# Designing a minibinder against a Flavobacteriales monooxygenase

The target was the antibiotic biosynthesis monooxygenase from Flavobacteriales.

Target sequence: MKTRFNMGILRIVRMEFEEQSVASFDVLFQEIHERIQAFDGCERVMVLTSTSQANQRTTMSWWKDEASLNAYRKSEFFGAVWPRTKALFSKDPIAWSMDWSSEIVRPI

Starting binder sequence: SEDEEFRRRLREDPRYQRKLREFLRRLGVSEEEFEEIVRRFARQGFSASFAYYSIPYYFASRASEEGKGISAGRALRLARDLELEAARVAAAR

In silico complex, binder last:
């Protein structure tokens, strides 16, 4: 049995884009998502779209620990990509981190 | 390779080169430092276009944080202008 009780970090970033800029973000994210996922300690990255707000995107990224997330956020890669993304926003983003677990409770 | 061709076209485009020199001057970045970061991105497997589109934003963000007398908004607009010039060169035939 493989039990996942890793108390990793989930980072969520909700972004709002100018109507004419959201396609540019989608192209950028397609170019970088595998590279983000390849960072040491990154387990998964995904982007979500709002069912009602075409200009909103939310990214979710899962990290082994806070140190891994911080190393990514301090990287030259992030230092280039994040400001490039910020240039596309209509509003300041909302971001937060939380502990997570994928533990499964198994009945006997 | 497509990367070598893109780098050559940028080097030979006088409009891009004028924008690049203005960008570097206003942000206090040397050509040597700019190209070093480009080389680091290349060693990490990034395409030349990704590097040349993205790296201006890295320096723009750093300059505004270091208090070099430029607002974050103005610095990002300079980076966007340079990115758009590189994109123009990529699209030319």

All structures and effects on binding described here were computed, and none was measured.

## Around target Arg84 and Glu76

Step 1 made the mutation S54T in binder helix 4, where Ser54 hydrogen-bonded to target Arg84. Judged against the parent sequence, meaning the best design so far, S54T conferred essentially no change in predicted binding and was not kept. Thr54 preserved the hydrogen bond and added packing against target Ala80, Val81 and Arg84. Its extra methyl group apparently fitted without bringing a clear benefit.

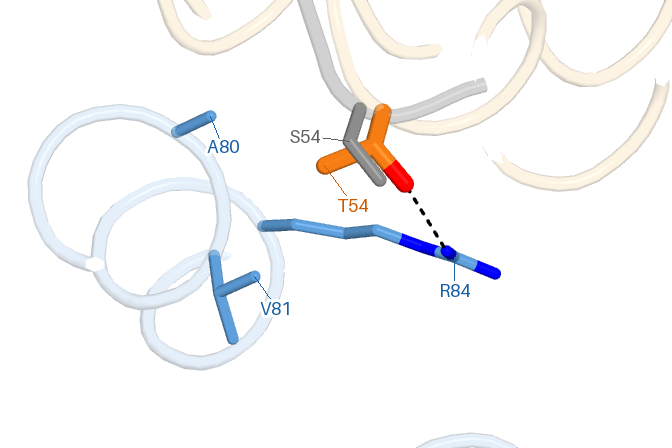
S54T beside target Ala80, Val81 and Arg84, with the old side chain in gray, the new one in orange and target residues in blue. Here and below, any dashes link polar atoms that lie close in one sampled model; the description keeps to bonds found in a majority of the models.

Step 2 introduced R40S in binder helix 3, where Arg40 lay against target Glu76 and formed a salt bridge with it. The predicted outcome for binding was a steep decline. The variant could not be placed reliably on the target. Serine is short and uncharged, so it probably supplied neither the reach nor the attraction of arginine.

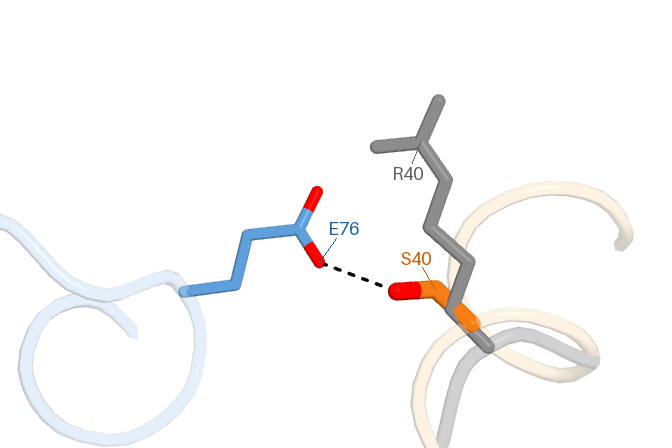
R40S shown with target Glu76.

Step 3 combined R40M/R80L, replacing the same partner of target Glu76 along with binder Arg80, which only grazed target Leu88 from helix 5. The pair was predicted to weaken binding greatly, and no dependable complex emerged. Methionine has much of arginine's length but no charge, which again suggested that the salt bridge mattered, although a cost from R80L could not be excluded.

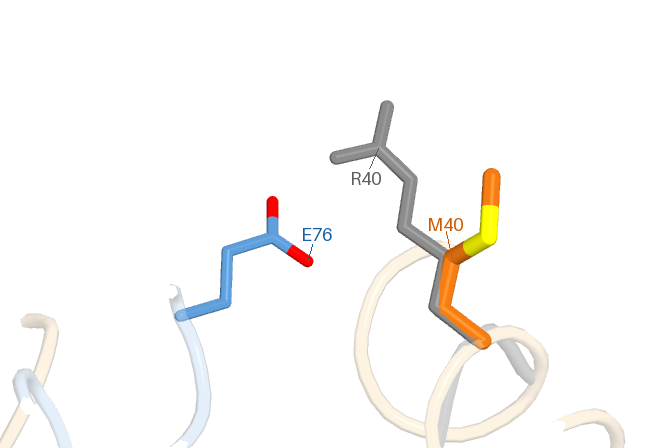
R40M near target Glu76, with the variant laid onto the parent's pose.

Step 4 tested S54W/E83A. Both original binder residues engaged target Arg84, Ser54 through its hydrogen bond and Glu83, in helix 5, through a salt bridge. Versus the parent sequence, the variant was predicted to bind about equally well, and it was not adopted. The binder sat differently, however, with Trp54 against target Leu10, Trp62 and Trp100, and binder Ala83 making no consistent contact. The tie therefore said little about whether the original site could tolerate either mutation.

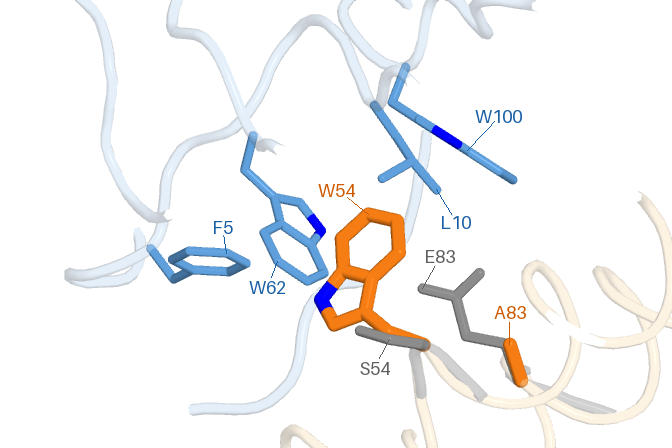
S54W/E83A with target Phe5, Leu10, Trp62 and Trp100, the parent binder laid onto the variant's pose.

## The aromatic face of helix 4 and the preceding loop

Step 5 made Y53W in binder helix 4, where Tyr53 had only marginal contact with target Arg84. Judged against the parent sequence, it conferred greatly diminished binding in the prediction. No trustworthy pose was found, and the sparse original contact did not explain the loss. The larger indole ring may have been hard to accommodate.

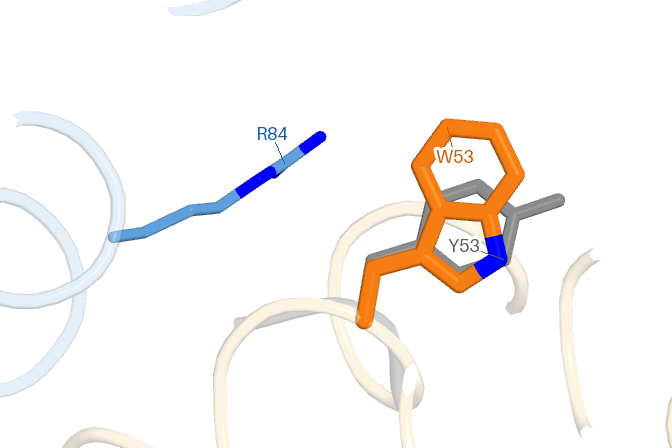
Y53W shown with target Arg84.

Step 6 brought in Q44D/Y57N. Binder Gln44 made a backbone hydrogen bond with target Arg35, while binder Tyr57 rested on target Pro83 and Arg84. The computed outcome was a decline in binding, with the binder's placement left uncertain. Asparagine would offer less packing surface than tyrosine, and aspartate might have been repelled by nearby target Glu76, but the two effects could not be separated.

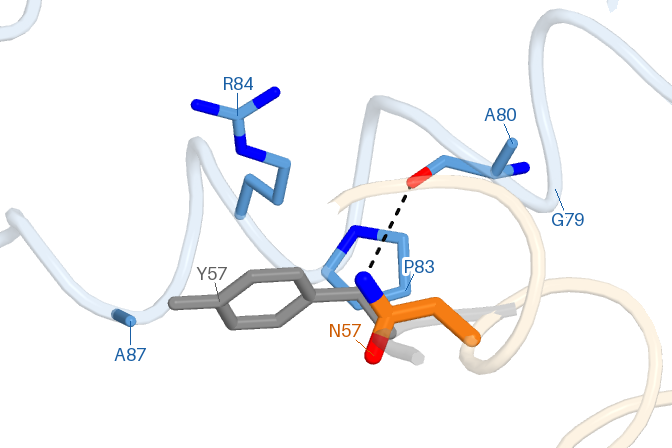
Y57N among target Gly79, Ala80, Pro83, Arg84 and Ala87.

Step 7, F50Y, added a hydroxyl group to binder Phe50, whose ring nestled against target Ile32 and Phe77. Its predicted effect was to weaken binding sharply. No reliable structure was available to inspect, but a hydroxyl pushed into this hydrophobic patch would plausibly have crowded it, or given up water without finding a hydrogen-bond partner.

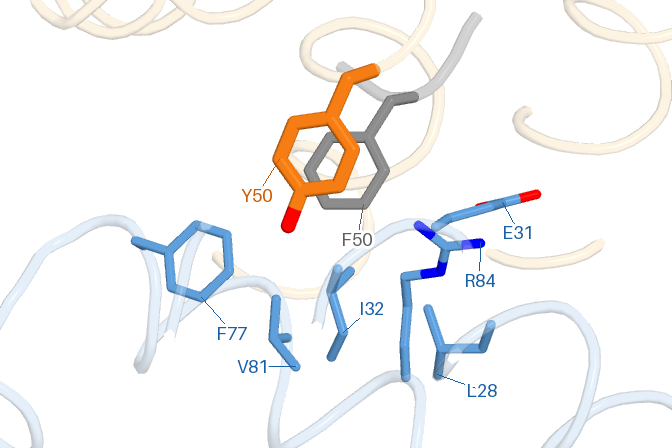
F50Y among target Leu28, Glu31, Ile32, Phe77, Val81 and Arg84.

Step 8 tried F50W/K68R, changing the same ring along with binder Lys68, a loop residue with no persistent target contact. Versus the parent sequence, this variant was predicted to bind far worse, and its position on the target was unresolved. F50W was not tested alone, but it was the likelier cause. Together with step 7, the result suggested a site with little room for anything larger than phenylalanine.

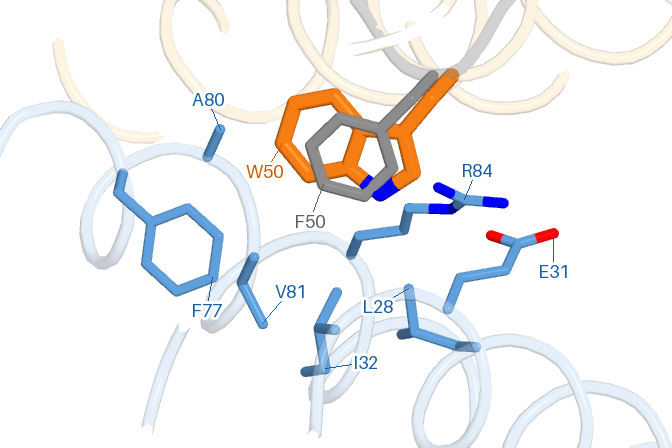
F50W among target Leu28, Glu31, Ile32, Phe77, Ala80, Val81 and Arg84.

Step 9 paired G45S/E83A. Binder Gly45, in the loop between helices 3 and 4, made a backbone hydrogen bond with target Arg35, and binder Glu83 paired with target Arg84. Judged against the parent sequence, the mutations conferred much poorer predicted binding and gave no convincing pose. Glycine allows backbone angles that other residues disfavor, so serine may have distorted the loop. The missing salt bridge may also have contributed.

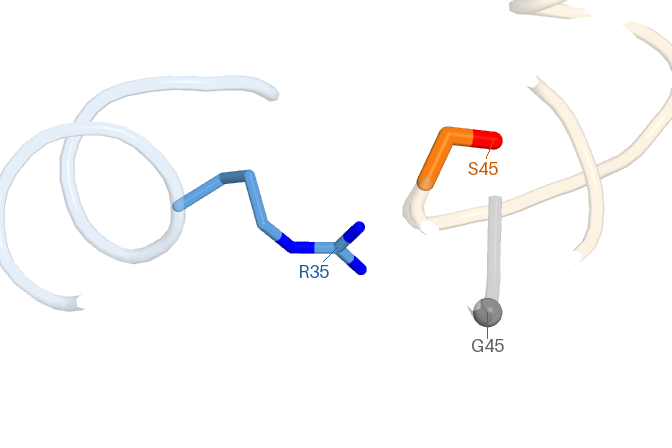
G45S near target Arg35, with the variant laid onto the parent's pose.

## The flanking helices 5 and 3

Step 10 introduced L76R in binder helix 5, where Leu76 leaned on target Pro83. The predicted outcome was no appreciable change in binding, so the starting design remained the parent sequence. Binder Arg76 packed against target Ala87 but also came near the positive charge of target Lys86. Any gain from the new contact may have been offset by repulsion.

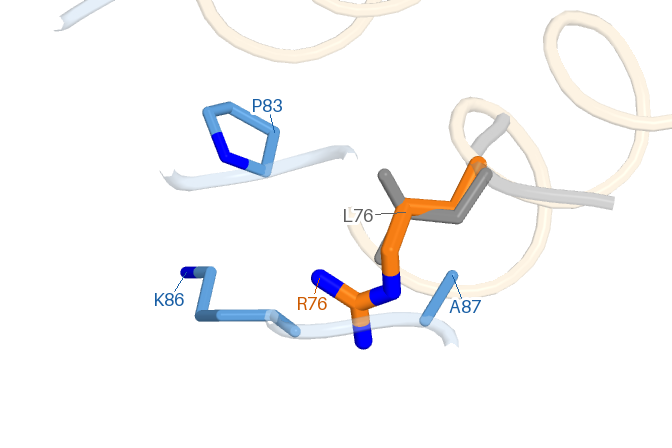
L76R beside target Pro83, Lys86 and Ala87.

Step 11 made I37K in binder helix 3, where Ile37 only brushed target Glu76. The mutation was predicted to strengthen binding, and the variant became the parent sequence. Lys37 formed a salt bridge with target Glu76, which also gained a hydrogen bond from binder Gln44 and lost its packing with binder Tyr58. The likely benefit was that a little-used hydrophobic position now offered a complementary charge alongside binder Arg40.

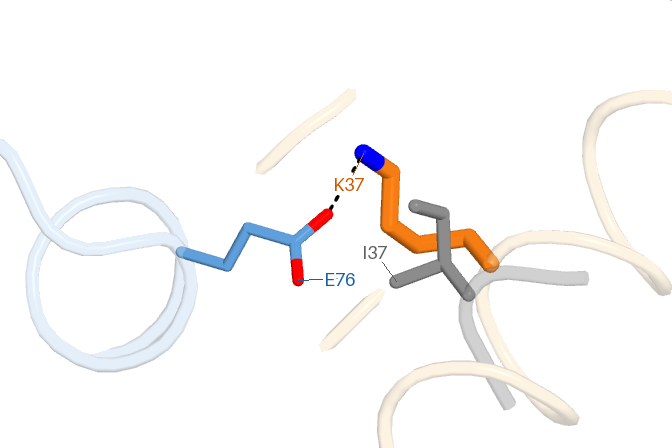
I37K shown with target Glu76.

Step 12 tested R40T, removing the arginine that lay against target Glu76 and now shared that charge with binder Lys37. Versus the new parent sequence, it was predicted to bind far worse, without a well-defined complex. The lysine apparently could not stand in for the arginine. Every uncharged replacement at binder position 40 had accompanied a large loss, consistent with a need for a long, positive side chain.

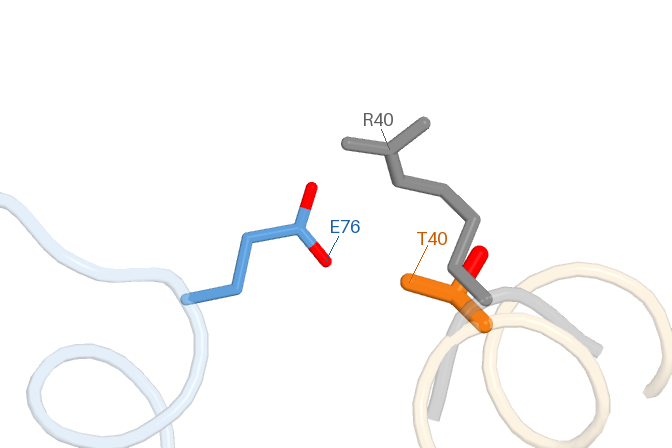
R40T shown with target Glu76.

## The surface spanning target Arg35, Phe77 and Arg84

Step 13 made F46Y in the binder loop, where Phe46 sat against target Arg35 and Phe77. Judged against the parent sequence, it conferred no real change in modelled binding and was set aside. Tyr46 retained both contacts. The same hydroxyl had been costly at binder position 50, so the loop position probably left it more room or better access to water.

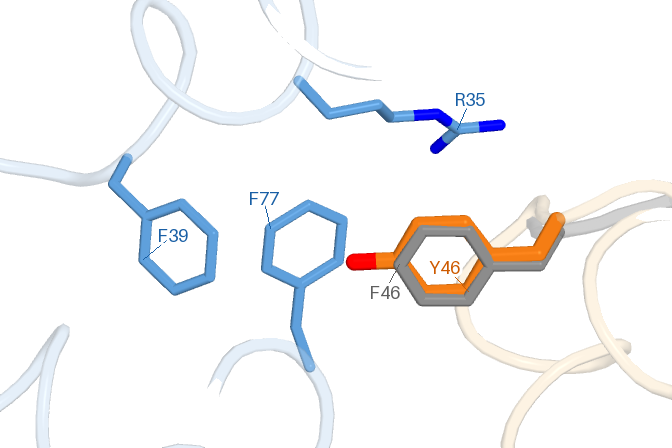
F46Y beside target Arg35, Phe39 and Phe77.

Step 14 repeated S54T, now in a binder carrying Lys37, with Ser54 still hydrogen-bonded to target Arg84. The predicted outcome was a decline in binding. As in step 1, Thr54 kept that bond and packed against target Ala80, Val81 and Arg84, so the contacts did not explain the difference. A longer list of contacts did not guarantee a better design.

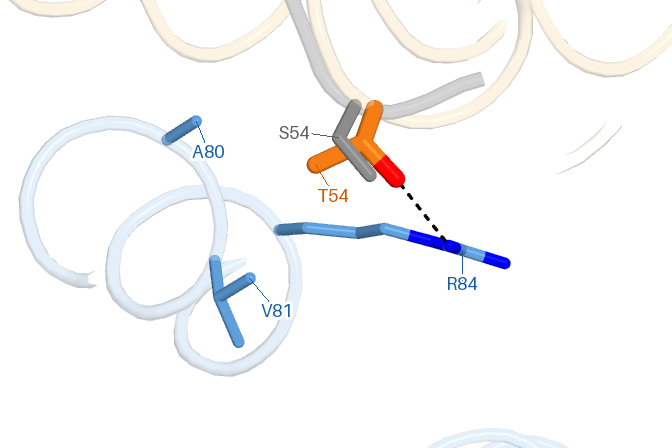
S54T beside target Ala80, Val81 and Arg84.

Step 15 combined F46W/E83Y, altering the binder's loop contact with target Arg35 and Phe77 and its salt bridge to target Arg84. Their computed effect was to weaken binding severely, leaving no credible bound arrangement. Tryptophan may have been too bulky for the loop site, and tyrosine could not replace glutamate's charge. Either or both could have been responsible.

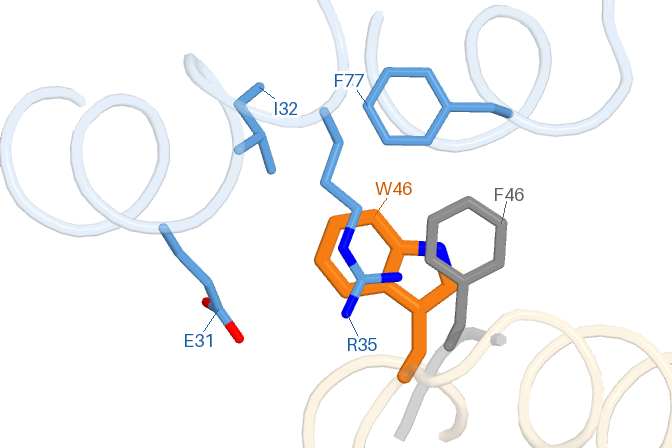
F46W among target Glu31, Ile32, Arg35 and Phe77.

Step 16 tested F46I/Y53R. Binder Phe46 covered target Arg35 and Phe77, whereas binder Tyr53 scarcely reached target Arg84. Versus the parent sequence, the variant was predicted to bind better, and both mutations were carried forward. Ile46 maintained the loop's contacts, showing that they did not require an aromatic ring. Arg53 formed a salt bridge with target Glu31, despite lying near the like charge of target Arg84. Elsewhere, binder Phe50 gained contact with target Leu28, and binder Leu76 lost contact with target Pro83. The new salt bridge was a plausible source of the gain, but neither mutation was tested alone.

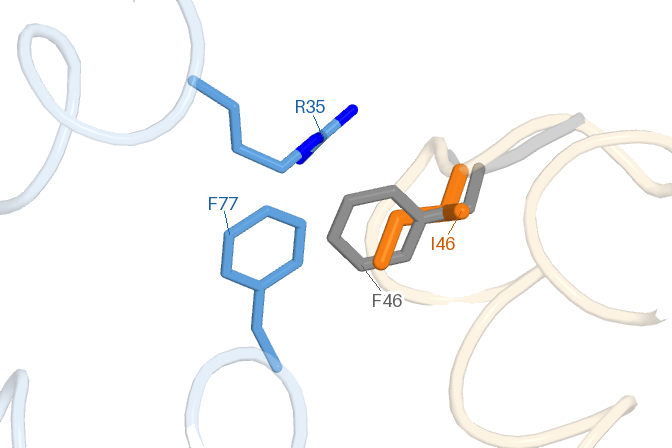
F46I beside target Arg35 and Phe77.

Step 17 joined S54T/L76R. At this point binder Ser54 hydrogen-bonded to target Arg84, and binder Leu76 rested on target Ala87. Judged against the parent sequence, the pair conferred improved predicted binding and was kept. Thr54 retained the hydrogen bond and again packed against target Ala80, Val81 and Arg84. Binder Arg76 stayed on target Ala87, and binder Phe41 gained contact with target Phe77. Neither mutation had helped singly in earlier parents, so the benefit seemed to depend on their combination, on the changes from step 16, or on both.

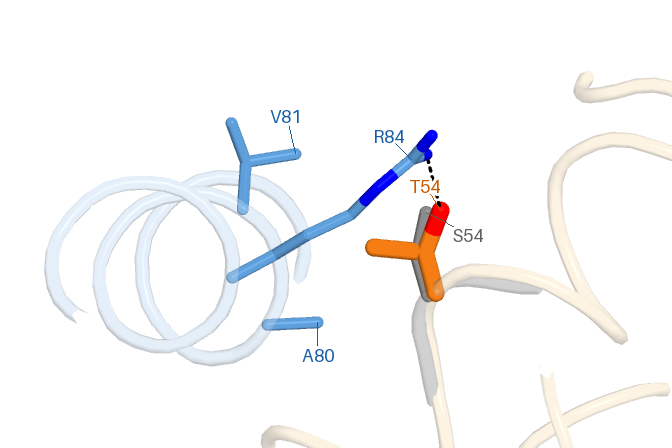
S54T shown with target Ala80, Val81 and Arg84.

## The interface as a whole

The best design came from step 17 and carried I37K/F46I/Y53R/S54T/L76R. It was predicted to bind far better than the starting design, and its interface was modelled with confidence.

Final binder sequence: SEDEEFRRRLREDPRYQRKLREFLRRLGVSEEEFEEKVRRFARQGISASFAYRTIPYYFASRASEEGKGISAGRARRLARDLELEAARVAAAR

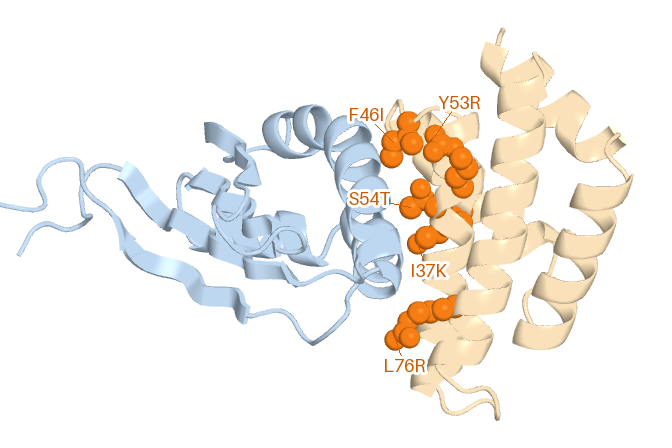
The whole final complex, with the target in pale blue, the binder in pale orange and side chains that differ from the start as orange spheres.

The predictions favored a closely fitted hydrophobic center. Binder Phe50 lay among target Leu28, Glu31, Ile32, Phe77 and Val81, and binder Phe41 and Ile46 also met target Phe77. Binder position 46 accepted phenylalanine, tyrosine or, alongside Y53R, isoleucine. Binder Tyr57, Tyr58, Ser61 and Arg76 extended the packing along the target helix from Gly79 to Ala87, although binder positions 41, 58 and 61 were never varied.

Around that center, the predictions favored complementary charges: binder Lys37 and Arg40 for target Glu76, binder Arg53 for target Glu31, and binder Glu83 for target Arg84. Binder Gln44 and Gly45 held target Arg35 through backbone hydrogen bonds. A small hydroxyl-bearing side chain suited binder position 54, with the choice of serine or threonine depending on the surrounding sequence.

The clearest things to avoid in the binder were losing the charge at position 40, enlarging Phe50 and placing tryptophan at position 53. Tryptophan at position 46 and replacements of Gln44, Gly45, Tyr57 or Glu83 also looked risky, though that evidence came only from paired mutations. Overall, the predictions favored preserving the snug center and giving lightly engaged positions a charge opposite to that of a nearby target residue.